# A minibinder interface on Na(+)-translocating NADH-quinone reductase subunit B

The target is a protein from Alteromonadales annotated as Na(+)-translocating NADH-quinone reductase subunit B, and the sequence here may be a single domain of it. The site consists of strands bearing isoleucine and tyrosine side chains, bordered by loops and the start of a helix.

Target sequence: MEVTMQLSEIKLAISQQTKHPTIISYADSNHYLLGVEDLRGNFYSVRNKAGKQLSLHSIKQAEVLLKQQGIHYAMIEIQTAYDEMIGNSSASHYHYRVEF

The binder is a helical, 70-residue minibinder that meets the site mainly through helices 1 and 2.

Starting sequence: DEEESSELYRRRRRRLERFLEVIRELYEASSKSQRKEVRDIFLSFAKKNAKSLSKELKKLLYDFYNRLFN

Structure prediction before any mutation:
């Protein structure tokens, strides 16, 4: 079974209301990942033909791509590593719905 | 120890600055009505980390807040 998701597949994937378009920001990188997240929190990244994850440099870039697919919202997941650096017992993950 | 302490501070500062840049991008990407939620995310982070932030990093957060949300 192939687990590759292409950009054009996002609209169908979210139509069943079991997945949401998702943009993930990692604290230790200068880029974003684009894909879908299911109701259990599994993330399915968009990949190019070579099988590499689509990597974006801004939220705006992701919005443009999603708009091209007829999608006008996304969930933003922010993973901050600051809590880990200071020894806190819980990492912070923030979820935010952006409409565009 | 001093070199290690400076390196730890620089890592913490870089990660904080990355978080703030993401907040800025969220703010720019959000409608006016949604920007309150972006502010709430920032304040939640600041409150959770208040006791562990150095004086310098607290000032960075304060200046960021005033520039973006005020």
């Amino acid at each position: 079974m192939e687990v590759t998701m292409q950009l054009s597949e996002i609209k169908l994937a979210i139509s069943q209301q079991t997945k949401h378009p998702t943009i993930i920001s990692y604290a230790d990188s200068n880029h974003y990942l684009l894909g879908v997240e299911d109701l259990r929190g599994n993330f399915y990244s968009v990949r190019n033909k070579a099988g590499k994850q689509l990597s974006l440099h801004s939220i705006k870039q992701a919005e443009v791509l999603l708009k091209q697919q007829g999608i006008h919202y996304a969930m933003i997941e922010i993973q901050t590593a600051y809590d880990e650096m200071i020894g806190n017992s819980s990492a912070s993950h923030y979820h935010y719905r952006v409409e565009f | 120890d001093e070199e290690e302490s400076s390196e730890l501070y620089r890592r913490r500062r870089r990660r904080l600055e990355r978080f703030l840049e993401v907040i800025r991008e969220l703010y720019e990407a959000s409608s006016k009505s949604q920007r309150k939620e972006v502010r709430d995310i920032f304040l939640s982070f600041a409150k959770k980390n208040a006791k562990s932030l150095s004086k310098e990093l607290k000032k960075l957060l304060y200046d960021f807040y005033n520039r973006l949300f005020n």

All structures and outcomes here are computed predictions, and real binding may differ. Each variant is made from the running best and compared with it. Mutations are always in the binder, and target residues are identified as such.

## Helix 1 and the target's loops

The first variant is E25->F. The glutamate lies against target Y32 and S58 and hydrogen bonds to target Y32 and the I59 backbone. Predicted affinity falls, and the model finds no reliable placement for the binder. Phenylalanine cannot accept those hydrogen bonds, which probably explains the loss.

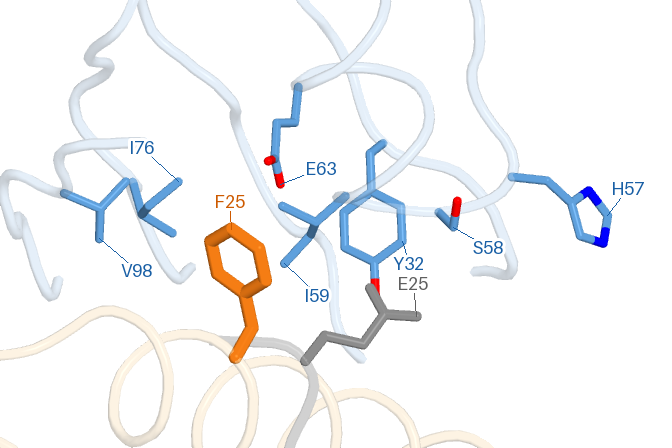
E25->F near target Y32, S58 and I59, with the old side chain gray, the new one orange and target residues blue. Here and below, any dashes link polar atoms that lie close in one sampled model; the text follows the consensus of the predictions, so the two can differ.

R12->L replaces an arginine resting on target Y82 and M85. The mutation is predicted to be tolerated, without a gain, so it is not kept. Leucine retains both contacts and reaches target I86, suggesting that nonpolar contact can stand in for the arginine.

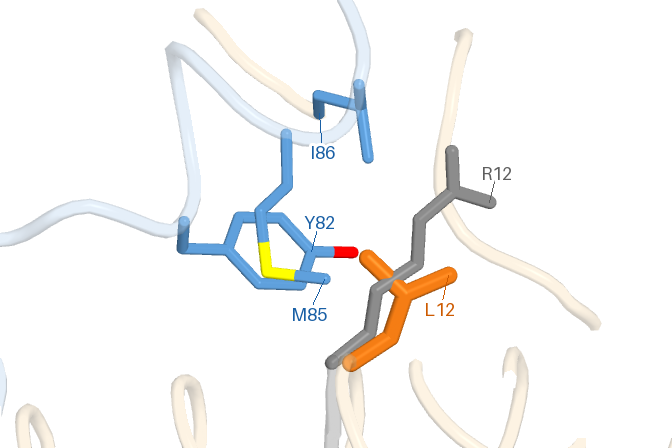
R12->L beside target Y82, M85 and I86.

Binder R18 hydrogen bonds to the backbone of target S29 and touches target N30. With R18->Q, the design is less likely to bind, by the model. No dependable complex emerges, but the shorter, neutral amide may serve this loop's backbone less well than a cation.

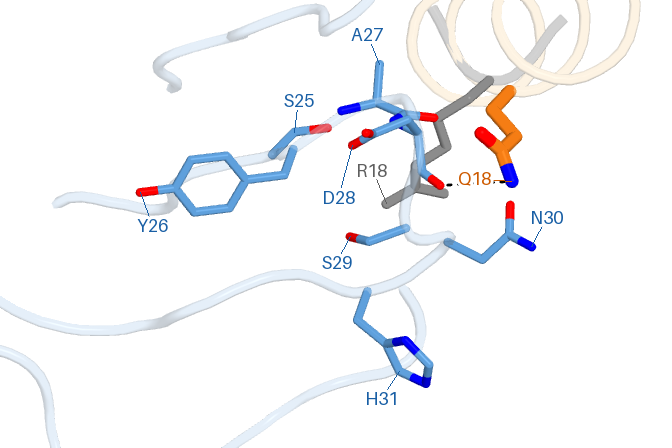
R18->Q alongside target residues S25 to H31.

L53->G removes a binder loop side chain that leans on target Y82. Predicted affinity holds level, and the running best stays. Glycine makes no lasting contact, and binder F45 loses target T80, so neither contact seems essential here.

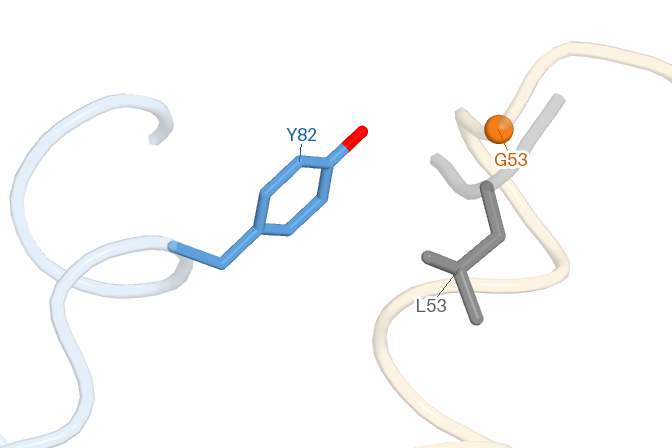
L53->G next to target Y82.

R18->K again replaces the arginine at target S29 and N30. This is predicted to be neutral and is not carried forward. Lysine hydrogen bonds to the backbone of target Y26 and S29. Set beside the glutamine result, this suggests that a long, positive donor suits the loop.

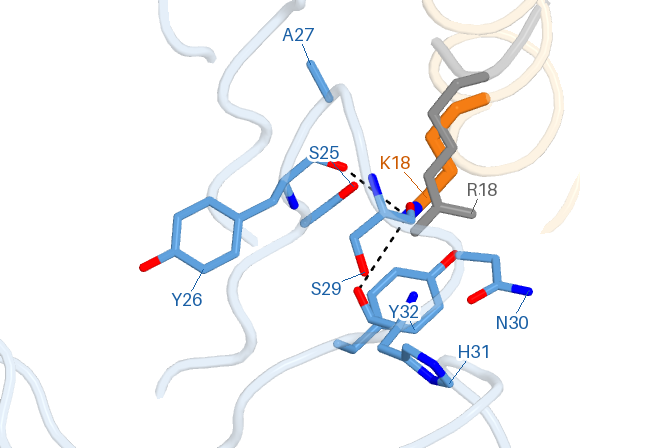
R18->K with target Y26, S29 and N30.

## The face of the target's strands

The next variant combines F19->K, V22->T and F45->H. On the target, F19 covers I78, T80 and Y94; V22 meets S25, Y32 and I78; and F45, from helix 2, contacts T80, Y82 and Y94. Together the mutations are predicted to diminish binding, and the binder's position becomes uncertain. Adding polarity to a hydrophobic patch is the likely cause, though no single mutation can be blamed.

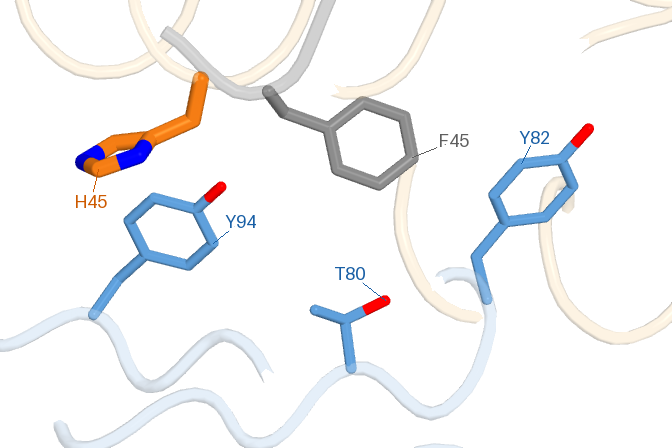
F45->H near target T80, Y82 and Y94, with the variant overlaid on the earlier design's pose.

F19->Y adds a hydroxyl to the ring lying over target I78, T80 and Y94. Predicted affinity falls. The model settles on no clear arrangement, perhaps because the hydroxyl lacks room or a hydrogen-bond partner.

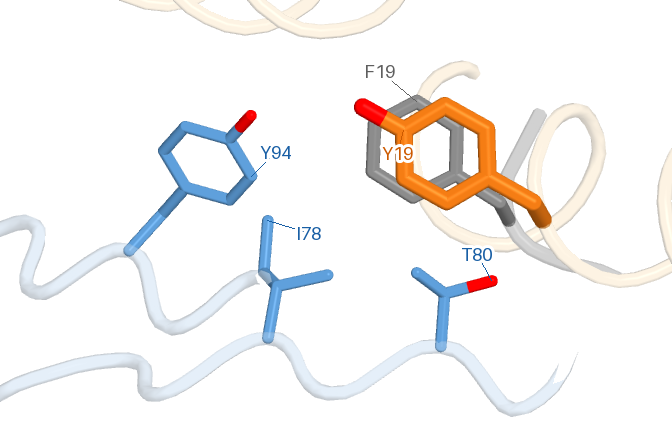
F19->Y among target I78, T80 and Y94.

F19->H puts a smaller, more polar ring against the same target residues. This is predicted to be damaging, again with no trustworthy bound structure. Both single substitutions point to a preference for a fully nonpolar ring.

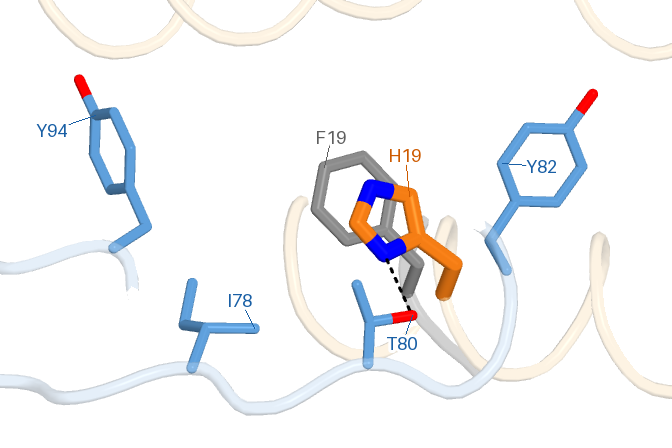
F19->H with target I78, T80, Y82 and Y94.

## Around target Y82 and Y94

R12->H exchanges the arginine on target Y82 and M85 for a ring. Predicted binding is essentially unchanged, so the starting design remains the running best. Histidine keeps both contacts, and binder R11 gains one with target M85. Position 12 appears permissive.

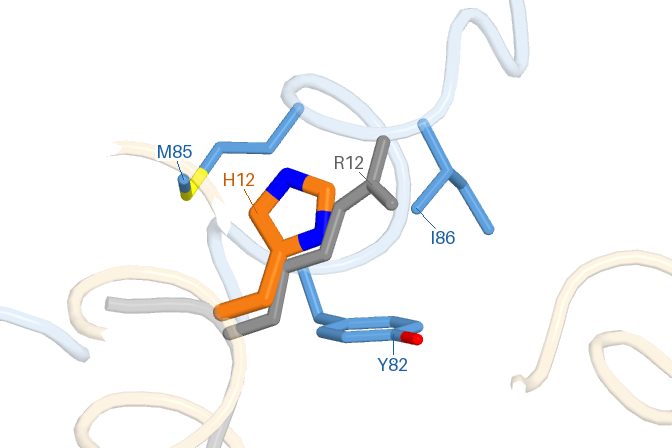
R12->H beside target Y82, M85 and I86.

In helix 2, S44->D replaces a serine that only grazes target Y94. Predicted affinity rises sharply, and this variant becomes the running best. Aspartate sits against that tyrosine and hydrogen bonds to it. Elsewhere, binder R12 forms a salt bridge with target D83, and binder R15 and L16 meet target Y82, while R15 leaves target M85. A carboxylate is a good acceptor for a tyrosine hydroxyl, and this bond plausibly steadies the wider interface.

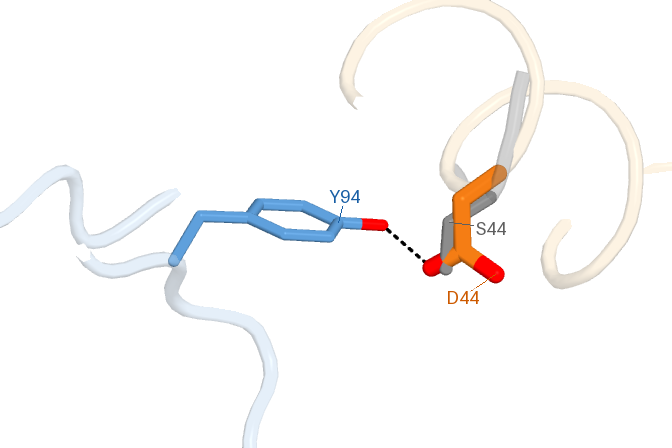
S44->D next to target Y94.

## Helix 1 near target I78 and I59

V22->T, now alone, swaps a methyl for a hydroxyl where valine touches target Y32 and I78. By the model, the variant is less likely to bind. Threonine keeps target I78 and hydrogen bonds to target S25, but loses Y32. Some contacts appear elsewhere, while the recently gained ones with target D83 and Y82 disappear. The new bond apparently does not repay the cost of burying a polar group.

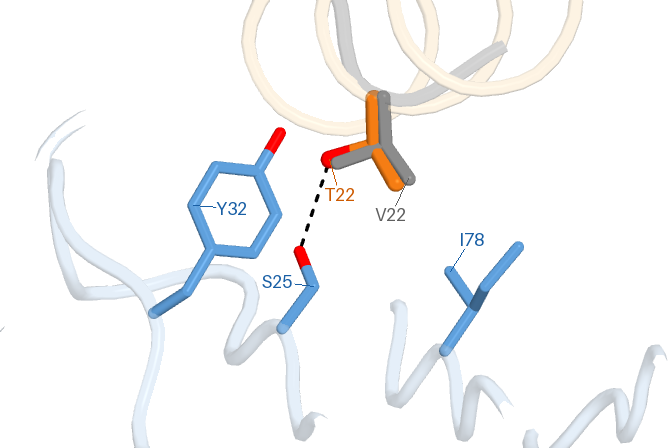
V22->T among target S25, Y32 and I78.

A29->M lengthens a side chain that scarcely reaches target I59, E63 and V98. The mutation is predicted to boost binding and joins D44 in the running best. Methionine settles against target I59 and V98, probably covering hydrophobic surface that alanine leaves open.

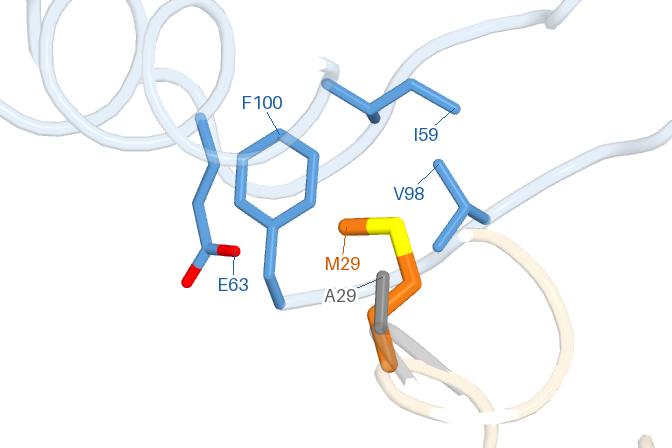
A29->M with target I59, E63, V98 and F100.

## The rim of the interface

K48->Y, N49->D and L57->P come together. In helix 2, K48 brushes target Y94 and N49 contacts target Y82, as does L57 from helix 3. Predicted affinity falls. Y48 only skims target N88, D49 stays on target Y82, and P57 has no stable contact. Binder S52 also loses its backbone hydrogen bond to target Y82. Proline may distort helix 3, but its effect cannot be separated from the others.

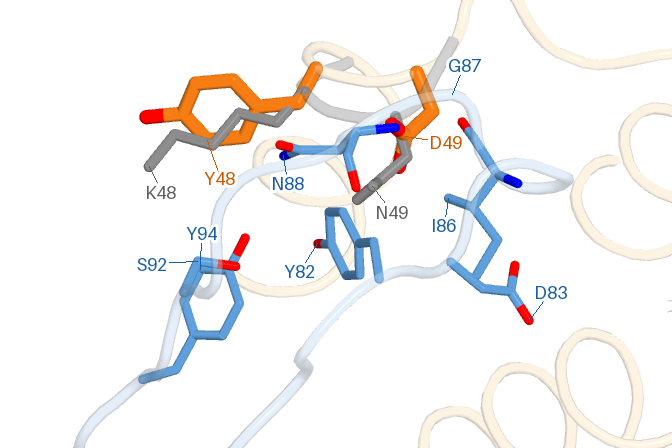
N49->D and K48->Y near target Y82, N88 and Y94.

R11->K alters a helix 1 arginine that forms a salt bridge with target E84. The model finds the variant about as likely to bind, and it is not adopted. Lysine gives up the bridge and only brushes target D28, so this ion pair probably contributes little.

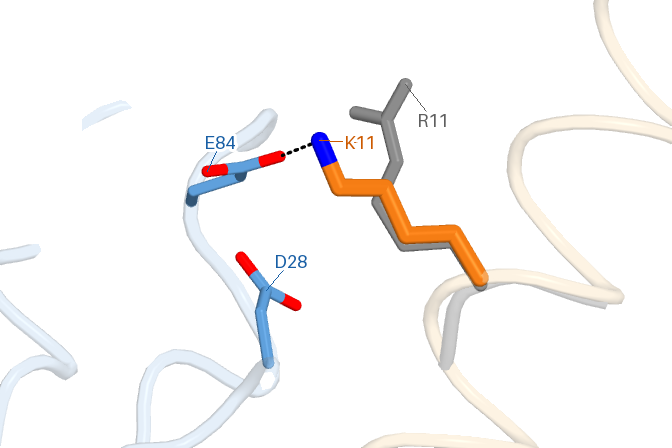
R11->K with target D28 and E84.

R18->Q returns in the current running best, where the arginine hydrogen bonds to target S25 and the S29 and H31 backbone, and lies along target S29, N30 and Y32. It is again predicted to diminish binding. Glutamine makes only glancing contact with target A27, S29 and N30. Binder E25 also loses its packing against target Y32, and binder S52 and L57 lose target Y82. Glutamine seems to lack the reach and charge to hold this loop.

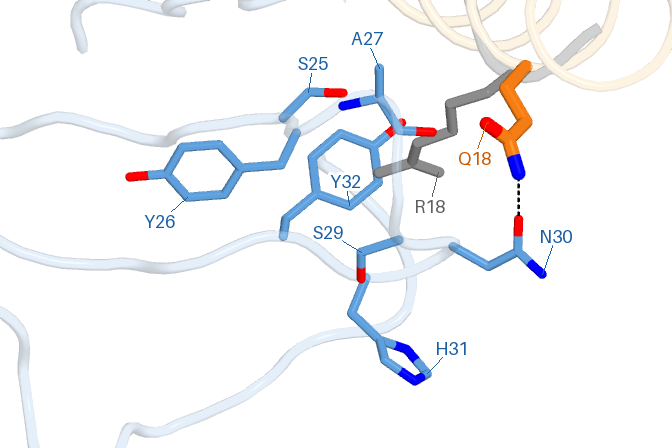
R18->Q with target S25, S29, N30, H31 and Y32.

## The strand bearing target Y94 and Y96

Another variant combines L26->K, F45->G and S52->I. L26 nestles among target I59, I76 and Y96. F45 contacts target T80, Y82 and Y94, and the backbones of F45 and S52 hydrogen bond to target Y94 and Y82, respectively. Predicted affinity falls steeply, leaving no credible bound arrangement. Burying a charge and deleting an aromatic ring could each be costly, but their shares are unknown.

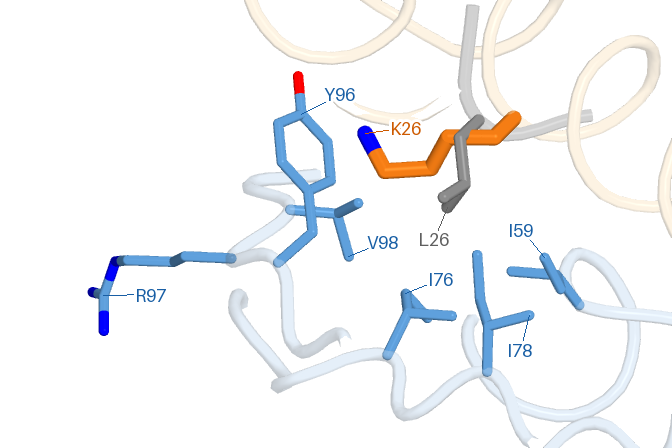
L26->K among target I59, I76, I78 and Y96.

Of the residues changed by S33->G, V38->L and K55->R, only V38, in helix 2, has a consistent partner, target Y96. The set is predicted to be advantageous, and all three mutations enter the running best. L38 stays on that tyrosine, while G33 and R55 make no persistent contact. The backbone of binder Q34 gains a hydrogen bond to target Y96, and binder R15 gains packing against target D28. Leucine may fit more snugly, although no variant isolates it.

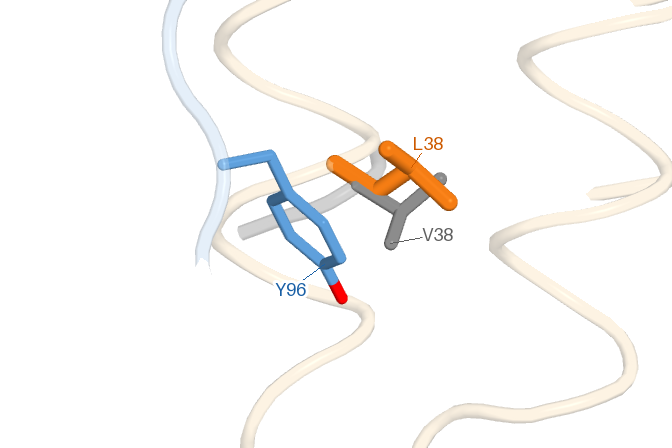
V38->L next to target Y96.

F45->L replaces the ring on target T80 and Y94, at a position whose backbone also hydrogen bonds to that tyrosine. The change is predicted to be severely damaging. Leucine touches both residues, but the hydrogen bond is gone. Binder F19 loses target T80 and Y94, and target I78 trades contact with binder V22 for L26. The ring at position 45 thus appears to support the packing of helix 1 as well as its own.

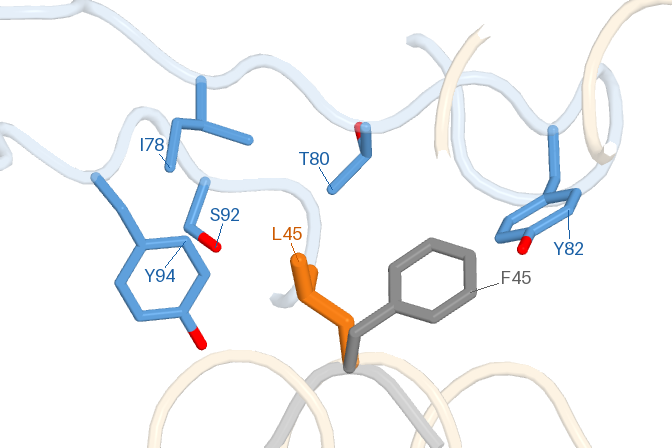
F45->L with target I78, T80, Y82 and Y94.

R12->E, L26->V and L53->V are made together. R12 and L53 touch target Y82, R12 pairs with target D83, and L26 contacts target I59, I76 and Y96. Predicted affinity hardly moves, and the running best stands. E12 loses the salt bridge but hydrogen bonds to target Y82, V53 stays on that ring, and V26 keeps only target Y96. Binder R18 loses its bond to target S25, though new packing by binder L16, R18 and V22 may compensate.

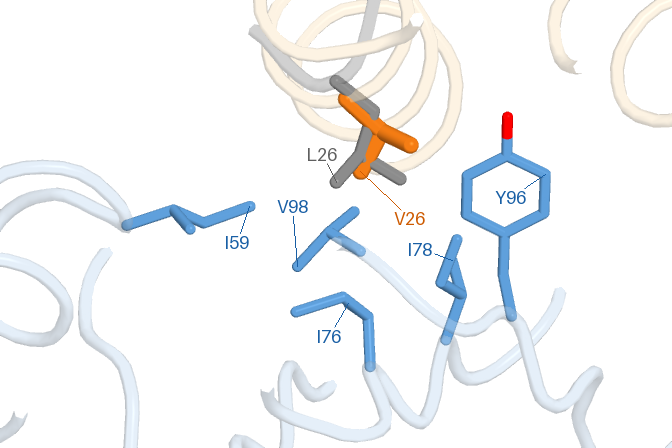
L26->V among target I59, I76 and Y96.

## What the target wants from a binder

The overall best design carries S33->G, V38->L and K55->R on top of S44->D and A29->M, and its predicted affinity is far above that of the start.

Final sequence: DEEESSELYRRRRRRLERFLEVIRELYEMSSKGQRKELRDIFLDFAKKNAKSLSRELKKLLYDFYNRLFN

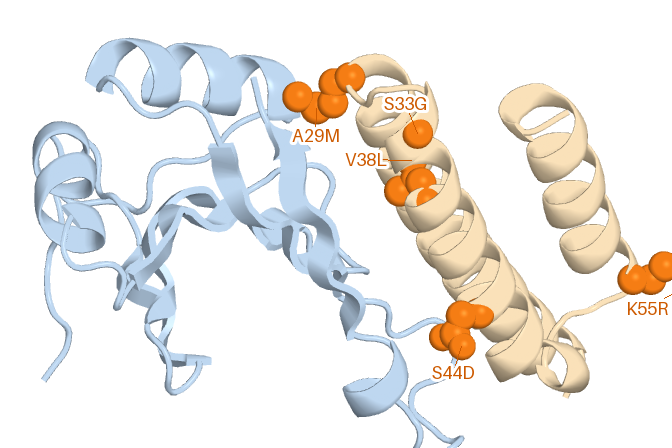
The whole final complex, with the target pale blue, the binder pale orange and side chains that differ from the start as orange spheres.

The predictions favor a nonpolar center: phenylalanines at binder positions 19 and 45 over target T80 and Y94, and valine at 22 on target I78. Beside it, they favor methionine at 29 against target I59, and aliphatic side chains at 26 and 38 around target Y96.

The preferred polar groups are aspartate at 44 for target Y94, glutamate at 25 for target Y32 and the nearby helix backbone, and arginine or lysine at 18 for the target's S29 loop. Binder positions 11, 12 and 53 tolerate the substitutions tried.

By the model, the changes to avoid are adding polarity at 19 or 22, removing the phenyl ring at 45, replacing the cation at 18 with glutamine, and trading the carboxylate at 25 for a hydrophobic ring.